# Nanobody replacements at the pyroglutamyl-peptidase I interface

A cysteine, set in a helix among aromatic side chains and loops rich in glycine and alanine, marks this site on pyroglutamyl-peptidase I from Breoghania. The binder is a 117-residue nanobody. Every structure and every effect on binding described here is a computed judgment of a predicted interface, and none is measured.

Target sequence: MGTQPKTLLVTGFGAFPGVPANPTEALIANLAAGDPLAGAGIEMRCHLLPVTWAMLEAELPALYGAHRPDAVVHFGVAARRAMVCIESRARNAASGLDAAGCCRPGHSLLAPGGPLARSSTLPTGRLVSAVEACGVRARVSRDAGAYLCNATLWTSLAQGIPSVFMHMPLPGAGDPADTRPDAEGQARAARAVLATVSAHLNR

Starting nanobody: QVQLQESGGGLVQAGGSLRLSCAASGSLFGIISMGWYRQAPGKQRELVAVISSVGTFYADSVKGRFTISRDNAKNTVYLQMDSLRPEDTAVYYCNANPVDLSQPMYWGQGTQVTVSS

Predicted starting complex, target first:
């Protein structure tokens, strides 16, 4: 018997009471149904994270313990961006109230006394190329913000796990001037990213 | 960016009513809900009501007494507060929730509601 298969943790964000489902919820369901890593020898574990600061100390660490992932890909929406952004780093910063009205305990820093930033060790330029090969515009970004998307990436990187965050624009509405991918294009781009991370893990 | 301006707060006797307004300006692109939170002195800010394309949500403490509504033509959200109690005394904040978790939610400056016994 050989080594245990490698595991890729894949997350999106879940709904909050009274708030419509986050588009990454549908994306995660799509990925789980049509496993893009079939035949690669990689176990994919898909989960939705609560949209609260408390998630960083509860649900997310529980996933690290349960799955012992070899890499993590987080998905989130960046409504102001016109294209897919592959986030190459997370900042040691936390700001704002979450959907429950709570601030981050310990306030403006994710890790007091820690480094100012943490960088992905995944091949972010190659991830961009894979997305563009699907006909979807993408770029590398070094600014995931200072809120839950950034904090989620930071937390995975702080575990020493190869991790990346993929920011998705809102799905395009079919207007000819709108260059954003529709939901189908977003799913293709996400699968290309996961396949590329899987190939990286098997190198 | 979204800017939010609350109005309609004030002093009212217990059992009375107030209607808060929140006028939104700027681009509402990517805003999936609007709502009201409140913060009493020495307490954490708490959710009061939310309105979105899929409906409304109310905190248990205000259900049946408060009604949130929206005028899309004016980009304005209202909170009708009936049967007010002294424990409703707080600064009320309008909120706009982007689907985008790379940046925090948008908040107004707040309007004081004081309910005397």
């Amino acid at each position: 018997m050989g080594t245990q298969p490698k595991t890729l943790l894949v997350t999106g964000f879940g709904a909050f009471p009274g708030v419509p489902a986050n588009p990454t919820e549908a994306l995660i369901a799509n990925l789980a149904a049509g496993d893009p890593l079939a035949g690669a020898g990689i176990e994919m574990r898909c989960h939705l994270l609560p949209v609260t600061w408390a998630m960083l100390e509860a649900e997310l660490p529980a996933l690290y313990g349960a799955h012992r992932p070899d890499a993590v890909v987080h998905f989130g929406v960046a409504a102001r961006r016109a294209m897919v952004c592959i986030e190459s780093r997370a900042r040691n910063a936390a700001s704002g109230l979450d959907a429950a009205g709570c601030c981050r305990p310990g306030h403006s820093l994710l890790a007091p006394g820690g480094p100012l930033a943490r960088s992905s060790t995944l091949p972010t330029g190659r991830l961009v190329s894979a997305v563009e090969a699907c006909g979807v515009r993408a770029r590398v970004s070094r600014d995931a913000g200072a809120y839950l998307c950034n904090a989620t990436l930071w937390t995975s990187l702080a575990q020493g796990i190869p991790s990346v965050f993929m920011h998705m624009p809102l799905p395009g509405a079919g207007d000819p001037a709108d260059t954003r991918p529709d939901a189908e294009g977003q799913a293709r781009a996400a699968r290309a990213v996961l396949a590329t991370v899987s190939a990286h893990l098997n190198r | 960016q979204v800017q939010l301006q609350e109005s309609g707060g004030g002093l009212v006797q217990a059992g009375g009513s107030l209607r808060l307004s929140c006028a939104a300006s700027g681009s509402l692109f990517g805003i999936i809900s609007m709502g009201w939170y409140r913060q009493a002195p020495g307490k954490q800010r708490e959710l009061v009501a939310v309105i979105s394309s899929v409906g409304t949500f109310y905190a248990d403490s205000v259900k049946g007494r408060f009604t949130i509504s929206r005028d899309n033509a004016k980009n304005t959200v209202y909170l009708q507060m009936d049967s007010l109690r002294p424990e409703d005394t707080a600064v009320y904040y309008c909120n706009a929730n982007p689907v985008d978790l790379s940046q925090p939610m948008y908040w107004g400056q707040g309007t004081q509601v004081t309910v005397s016994s």

Numbering runs sequentially along each chain and follows no antibody scheme. All replacements are in the nanobody, and each variant is built on and compared with the running best.

At the start, the nanobody's CDR3 residue L101 rests against target F13, V51 and Y147, and its backbone hydrogen bonds with target L148 and the cysteine, C149. CDR1 and CDR2 lie along the target loop from P17 to P20, while the framework meets the target loop from L97 to C102.

## 1. S27->N + P104->N

S27->N in CDR1 with P104->N in CDR3 leaves predicted binding essentially unchanged. S27 only grazes target R80, whereas N27 hydrogen bonds to it through the backbone, and nanobody Y106 also bonds to that arginine. Position 104 trades packing on target G96 and Y147 for a hydrogen bond to target S95. The polar gains may simply offset the lost packing, and neither replacement is kept.

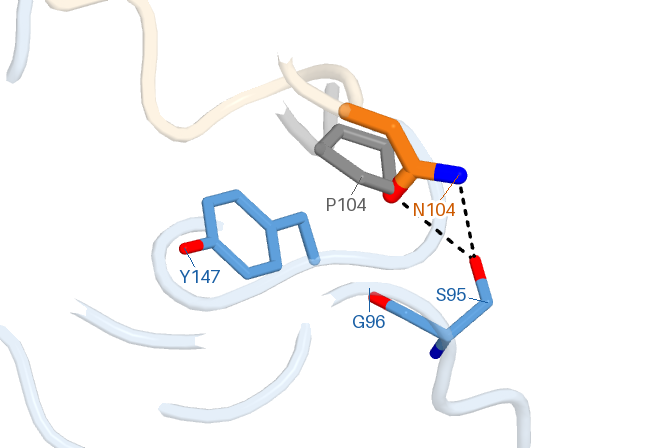
P104->N near target S95, G96 and Y147, with the old side chain in gray, the new one in orange and target residues in blue. Throughout, dashed lines are the polar contacts of just the one model drawn; the description keeps to bonds found in a majority of the models.

## 2. D100->F

D100->F in CDR3 is strongly disfavored by the calculation. The aspartate lies against target V77, A78 and A79 and hydrogen bonds to the A79 backbone. With phenylalanine, no reliable pose emerges. A rigid ring may be hard to fit so close to the target's main chain, and it cannot supply that bond. D100 stays.

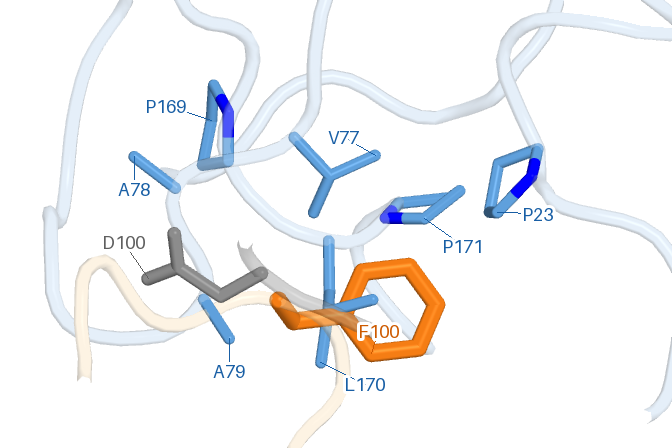
D100->F laid onto the earlier design's pose, beside target V77, A78, A79 and L170.

## 3. V54->E

V54->E in CDR2 is predicted to improve binding. Both side chains lie against target P20, and the glutamate gains no salt bridge, so the local contacts do not explain the result. Elsewhere, nanobody N97 and M105 settle onto target F16, while hydrogen bonds to target G18 and N22 disappear. Better coverage of the F16 ring may contribute. This variant becomes the running best.

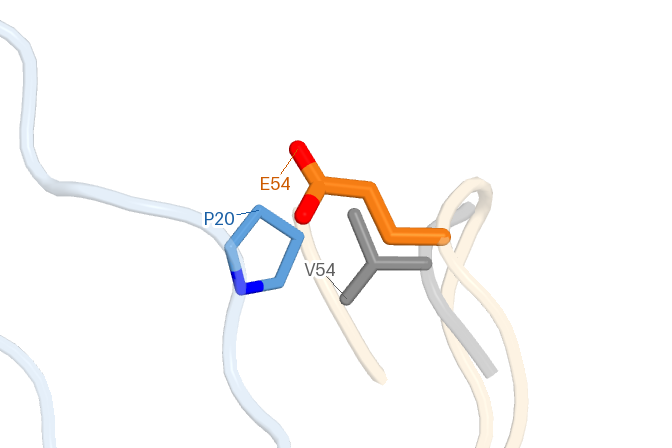
V54->E next to target P20.

## 4. I32->M

I32->M in CDR1 is expected to reduce affinity. In the running best, I32 has no persistent contact with the target. The longer methionine reaches target P20, but nanobody N97 and M105 both come away from target F16. The new contact appears to be a poor trade for packing on that aromatic ring, and I32 is retained.

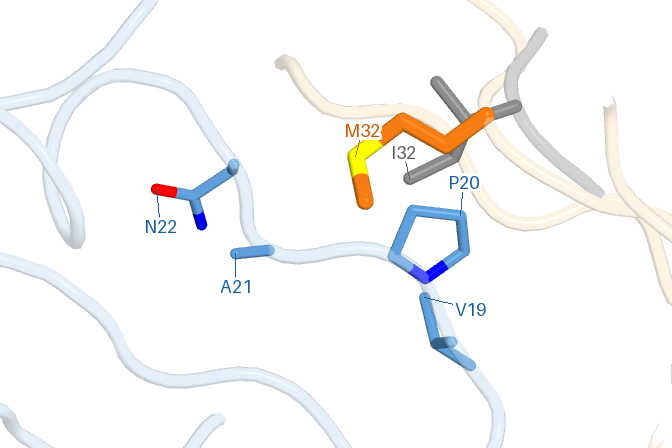
I32->M beside target V19, P20, A21 and N22.

## 5. V50->I + D100->T

V50->I in CDR2 together with D100->T in CDR3 is predicted to destabilize the complex severely. Beforehand, V50 touches target G18, and D100 lies on target A78 and A79 with its bond to the A79 backbone. The variant cannot be placed with confidence. Threonine branches close to the main chain and might fit poorly there, but the effects of the two replacements cannot be separated. Both are dropped.

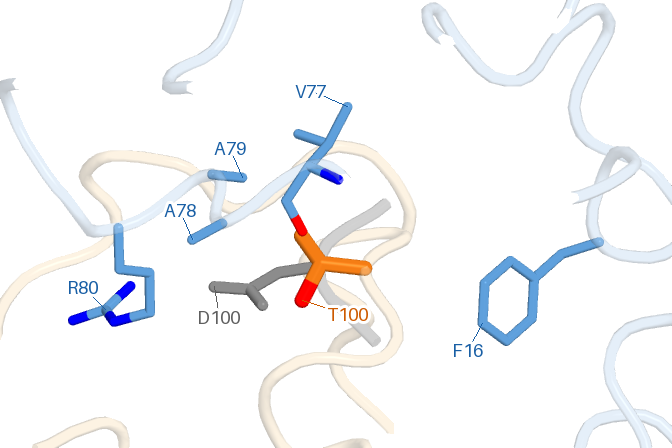
D100->T near target V77, A78, A79 and R80.

## 6. L101->T

L101->T in CDR3 is predicted to weaken binding. Leucine fills a hydrophobic pocket lined by target F13, V51, Y147 and L148. Threonine keeps only the packing on F13, and although it retains the backbone bond with target C149 and adds bonds to target V77, it loses the one with L148. The added hydrogen bonds apparently do not make up for a partly empty pocket, so L101 stays.

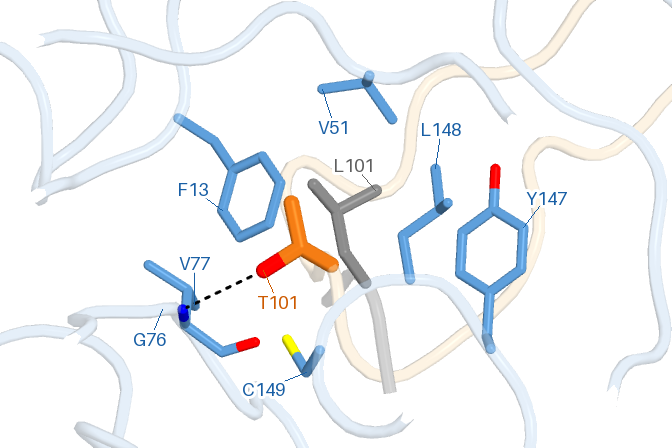
L101->T among target F13, V51, V77, Y147, L148 and C149.

## 7. V99->L

V99->L in CDR3 is expected to enhance affinity. Valine only brushes target N22 and V77, while leucine reaches target F16, P23 and V77. Nanobody D100 also gains a salt bridge with target R80, and nanobody S102 a backbone bond with target A146, although M105 leaves target D98 and A99. The longer side chain probably fills nonpolar space that valine leaves open. L99 joins the running best.

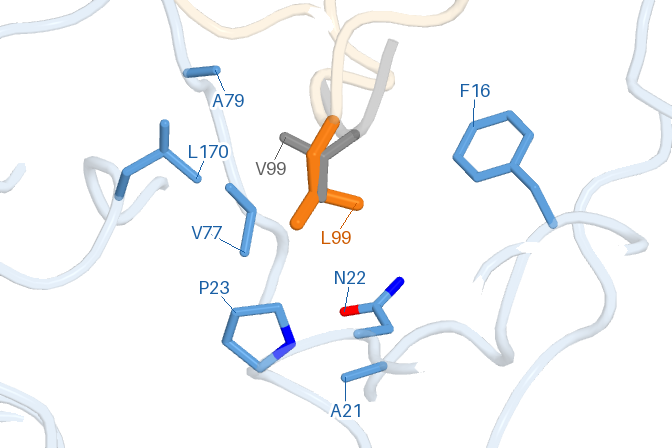
V99->L with target F16, N22, P23 and V77.

## 8. S102->L

S102->L in CDR3 is disfavored by the calculation. Serine makes a backbone hydrogen bond with target A146, which leucine gives up as it spreads over target R81, A144 and H167. Nanobody L99 loses target V77, and D100 loses its bond to the target R80 backbone. The bulkier residue seems to nudge CDR3 out of its fit despite making more contact itself. S102 is kept.

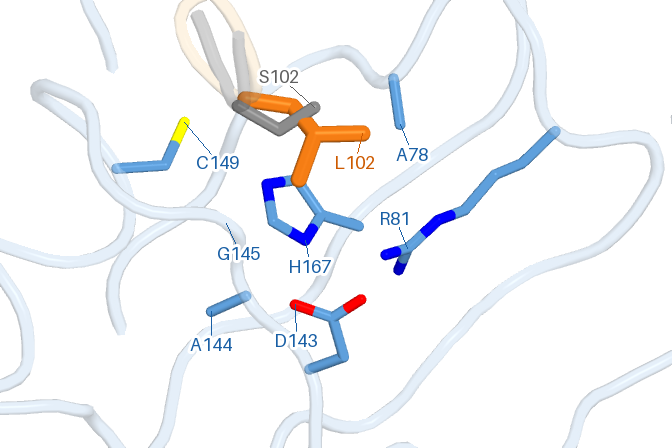
S102->L near target R81, A144, C149 and H167.

## 9. S33->T + V50->L

S33->T in CDR1 with V50->L in CDR2 is predicted to strengthen binding. Position 33 remains at the edge of target V19. V50 by now only skims target P17 and G18, whereas L50 rests on G18, where the absence of a side chain allows a close approach.

The framework also resettles. Nanobody Y37 exchanges its hydrogen bond to target A99 for packing, and Q44 and R45 engage target A100, while R45 leaves target L97 and E54 leaves target P20. Neither replacement can be credited alone, and both pass into the running best.

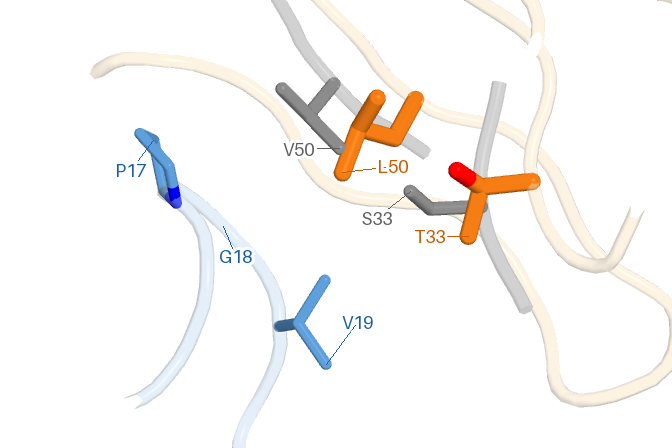
V50->L + S33->T along target P17, G18 and V19.

## 10. Y106->E

Y106->E in CDR3 is predicted to impair binding sharply. The tyrosine makes only slight contact with target R80. Glutamate might seem a natural partner for that arginine, yet it holds no lasting contact with the target. Nanobody F29 and Q103 engage R80 instead, and Y37 loses target A99. These changes hardly explain so large an effect, and the tyrosine may help support the shape of CDR3. It remains in place.

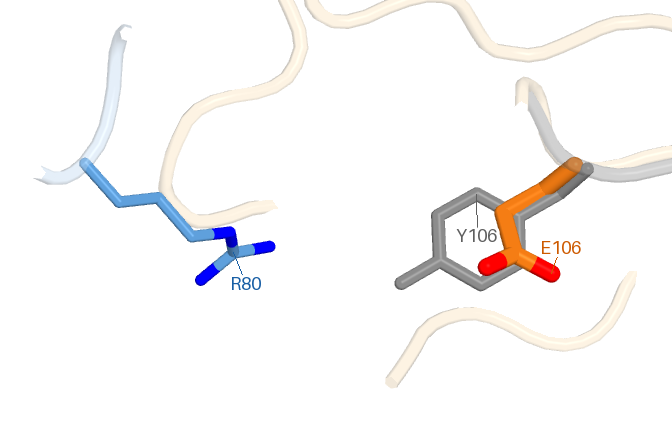
Y106->E beside target R80.

## 11. T33->K

T33->K in CDR1 is expected to reduce affinity greatly. Threonine just reaches target V19, while lysine extends to hydrogen bond with the backbone of target P20. Nanobody F29, I32 and L50 gain contacts, but Y37, Q44 and R45 lose their packing on target A99 and A100. The long, charged side chain may tilt the nanobody and loosen its framework. T33 stays.

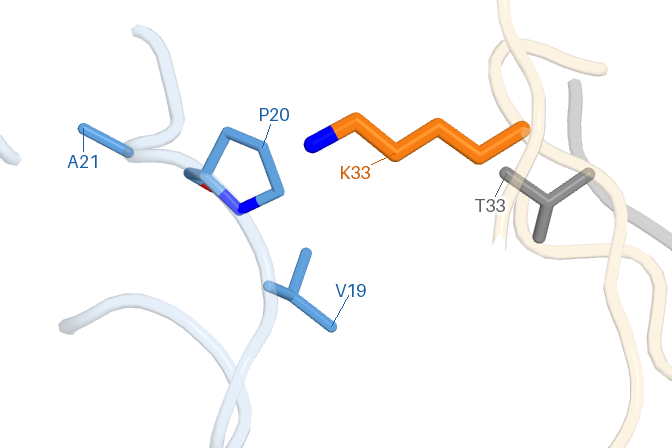
T33->K near target V19, P20 and A21.

## 12. L101->Y + Q103->P

The CDR3 pair L101->Y + Q103->P is heavily disfavored by the calculation. In the running best, L101 occupies its pocket, which now includes target F16, and Q103 lies against target R80. The variant yields no dependable pose. Tyrosine could overfill the pocket, or proline could distort the loop, and this variant cannot distinguish the two. Neither is carried forward.

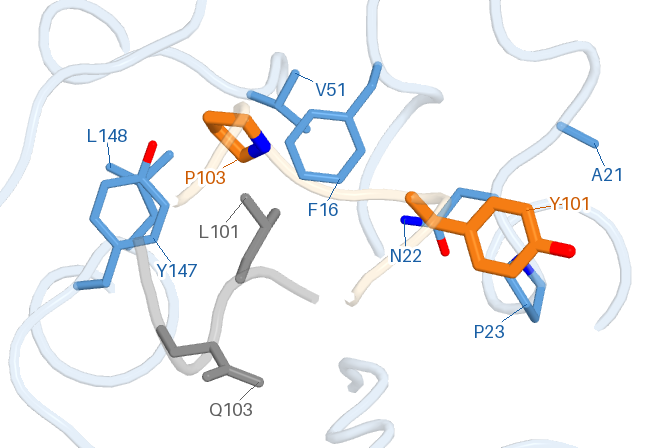
L101->Y + Q103->P laid onto the earlier design's pose, with target F16, V51, Y147 and L148.

## 13. N97->M + L99->P

N97->M + L99->P, both in CDR3, is predicted to weaken binding drastically. N97 and L99 both cover target F16, and L99 also touches target V19. With both replaced, the nanobody's position is too uncertain to assign contacts. Proline shortens the side chain and restricts the backbone, a plausible cause, though the methionine may also contribute. The running best is unchanged.

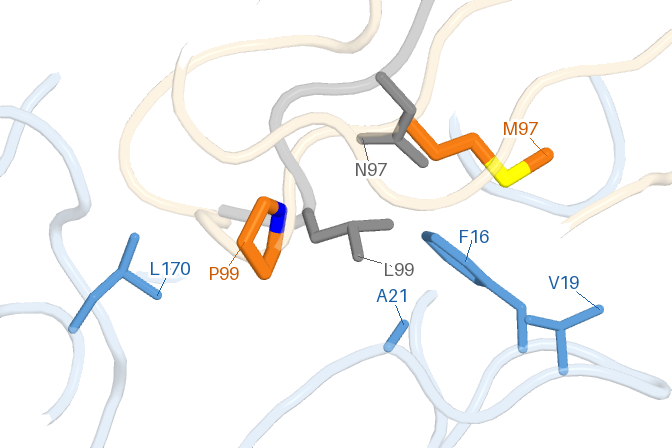
L99->P + N97->M near target F16, V19, A21 and L170.

## 14. D100->M + S102->T

D100->M + S102->T in CDR3 is about neutral in the calculation. Methionine gives up the aspartate's bond to the target A79 backbone and lies along target A79 and R80. Threonine keeps the contact that serine now makes with target H167 and adds a backbone bond to target A146. In this pairing, then, the aspartate is dispensable, perhaps because a flexible chain can adapt to the surface. The pair is not adopted.

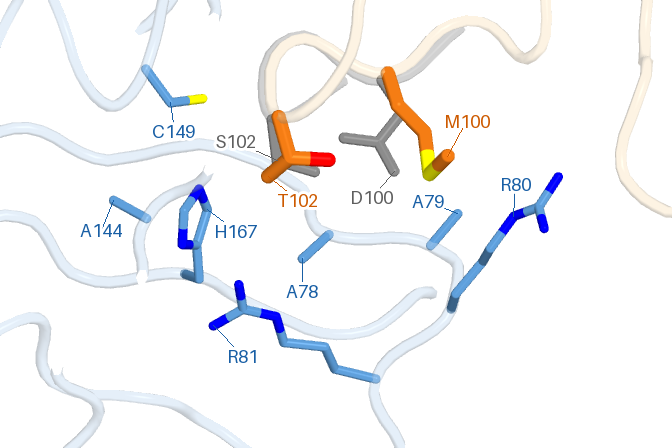
S102->T + D100->M with target A78, A79, R80 and H167.

## 15. L101->G

L101->G in CDR3 is predicted to destabilize the complex greatly. Without a side chain, the residue loses both the hydrophobic pocket and its backbone bonds with target L148 and C149. The pose shifts, G101 bonds to target R139 and V140 instead, and the framework contacts with target A99 and A100 disappear. This suggests that the leucine anchors the whole arrangement, and it is retained.

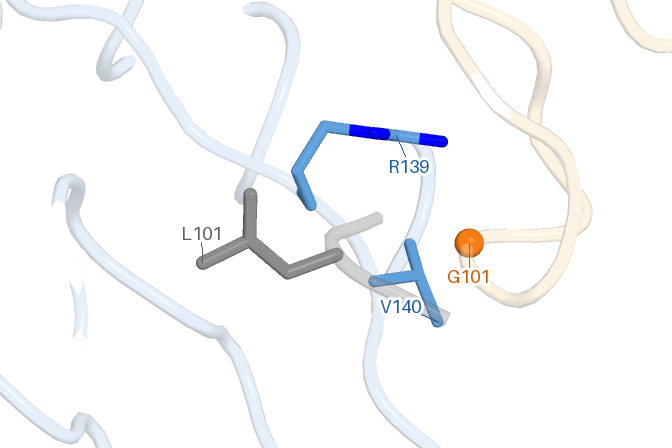
L101->G with the old binder laid onto the new pose, near target R139 and V140.

## 16. P104->A

P104->A in CDR3 makes no appreciable difference to predicted binding. Proline touches target G96 and Y147, and alanine keeps only Y147. Together with the earlier asparagine variant, this suggests that the proline ring is not essential. With nothing gained, the running best keeps P104.

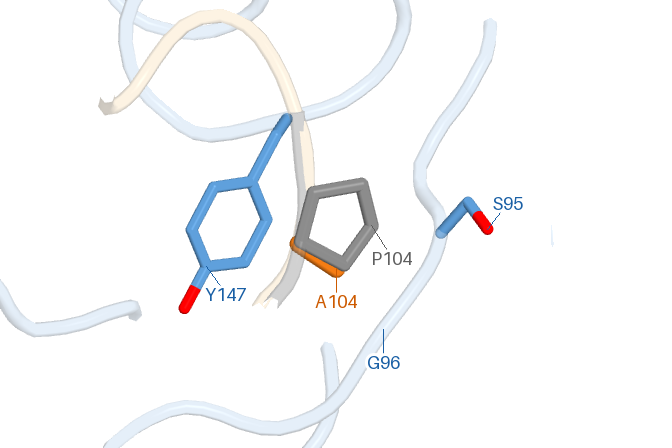
P104->A beside target S95, G96 and Y147.

## 17. F57->I

F57->I in CDR2 is predicted to impair binding substantially. Phenylalanine lies on target G18. Isoleucine keeps that contact and adds target P20, while nanobody L47 loses target P17. The contacts alone do not account for the size of the drop, though a flat ring may cover the backbone at a glycine better than a branched chain does. F57 stays.

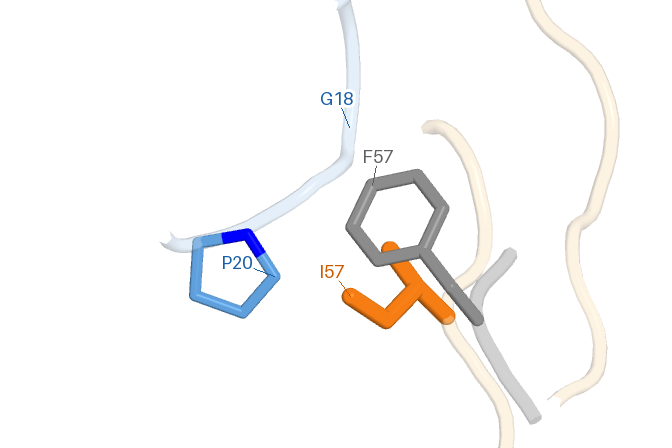
F57->I near target G18 and P20.

## 18. S102->D

S102->D in CDR3 is expected to lower affinity by a wide margin. Aspartate keeps serine's contact with target H167, adds target A78 and forms a salt bridge with target R81. However, nanobody Y37, Q44 and R45 lose contacts with target A99 and A100. The charge may be costly to bury, or the salt bridge may pull the nanobody out of position. The replacement is not kept.

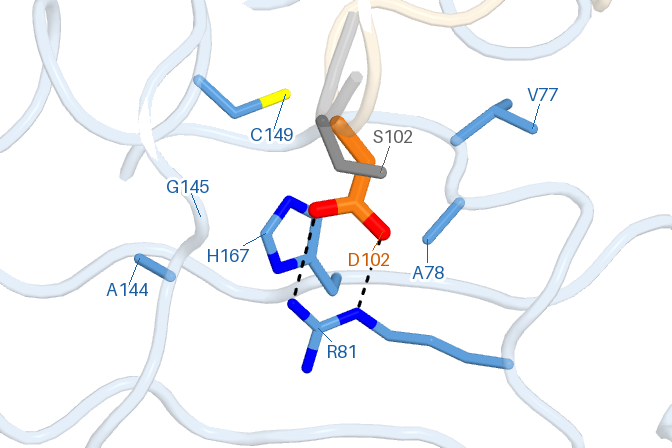
S102->D among target A78, R81, C149 and H167.

## The resulting design

The best design overall is variant 9, which carries S33->T + V50->L + V54->E + V99->L. It is strongly favored over the starting nanobody by the calculation, and its interface is predicted with confidence.

Final nanobody: QVQLQESGGGLVQAGGSLRLSCAASGSLFGIITMGWYRQAPGKQRELVALISSEGTFYADSVKGRFTISRDNAKNTVYLQMDSLRPEDTAVYYCNANPLDLSQPMYWGQGTQVTVSS

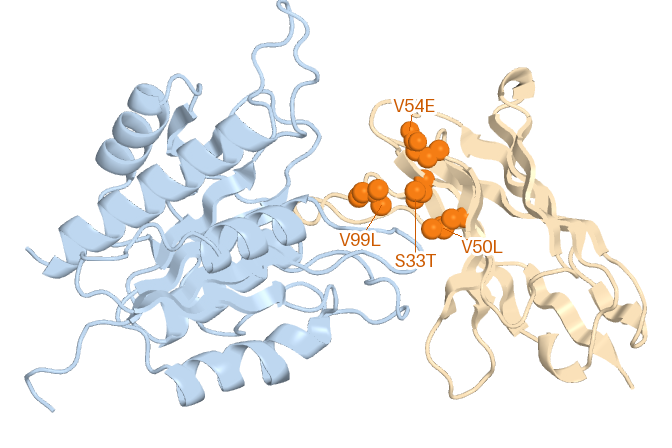
The whole final complex, with the target in pale blue, the nanobody in pale orange and the side chains that differ from the start as orange spheres.

## What this target wants from a binder

The predictions favor a CDR3 anchored by leucine at 101, filling the pocket of target F13, F16, V51, Y147 and L148 and bonding through its backbone with L148 and C149. They also favor covering target F16 with nanobody N97, M105 and a leucine at 99. Position 102, against target H167, suits a small, uncharged side chain. Position 100 accepts aspartate, or methionine when paired with T102, and position 104 is tolerant.

Outside CDR3, the calculation prefers phenylalanine at 57 over target G18, leucine at 50 together with threonine at 33, and glutamate over valine at 54. Framework residues Y37, Q44 and R45 should stay seated on target A99 and A100, since several strongly disfavored variants lose contact there.

The predictions argue against shrinking L101, placing phenylalanine at 100, adding bulk or negative charge at 102, or putting methionine at 32, lysine at 33 or glutamate at 106. Both pairs that introduce proline into CDR3 fare poorly, as does V50->I + D100->T. Across these variants, a new hydrogen bond or salt bridge is not predicted to compensate for losing the pocket packing or the framework contacts.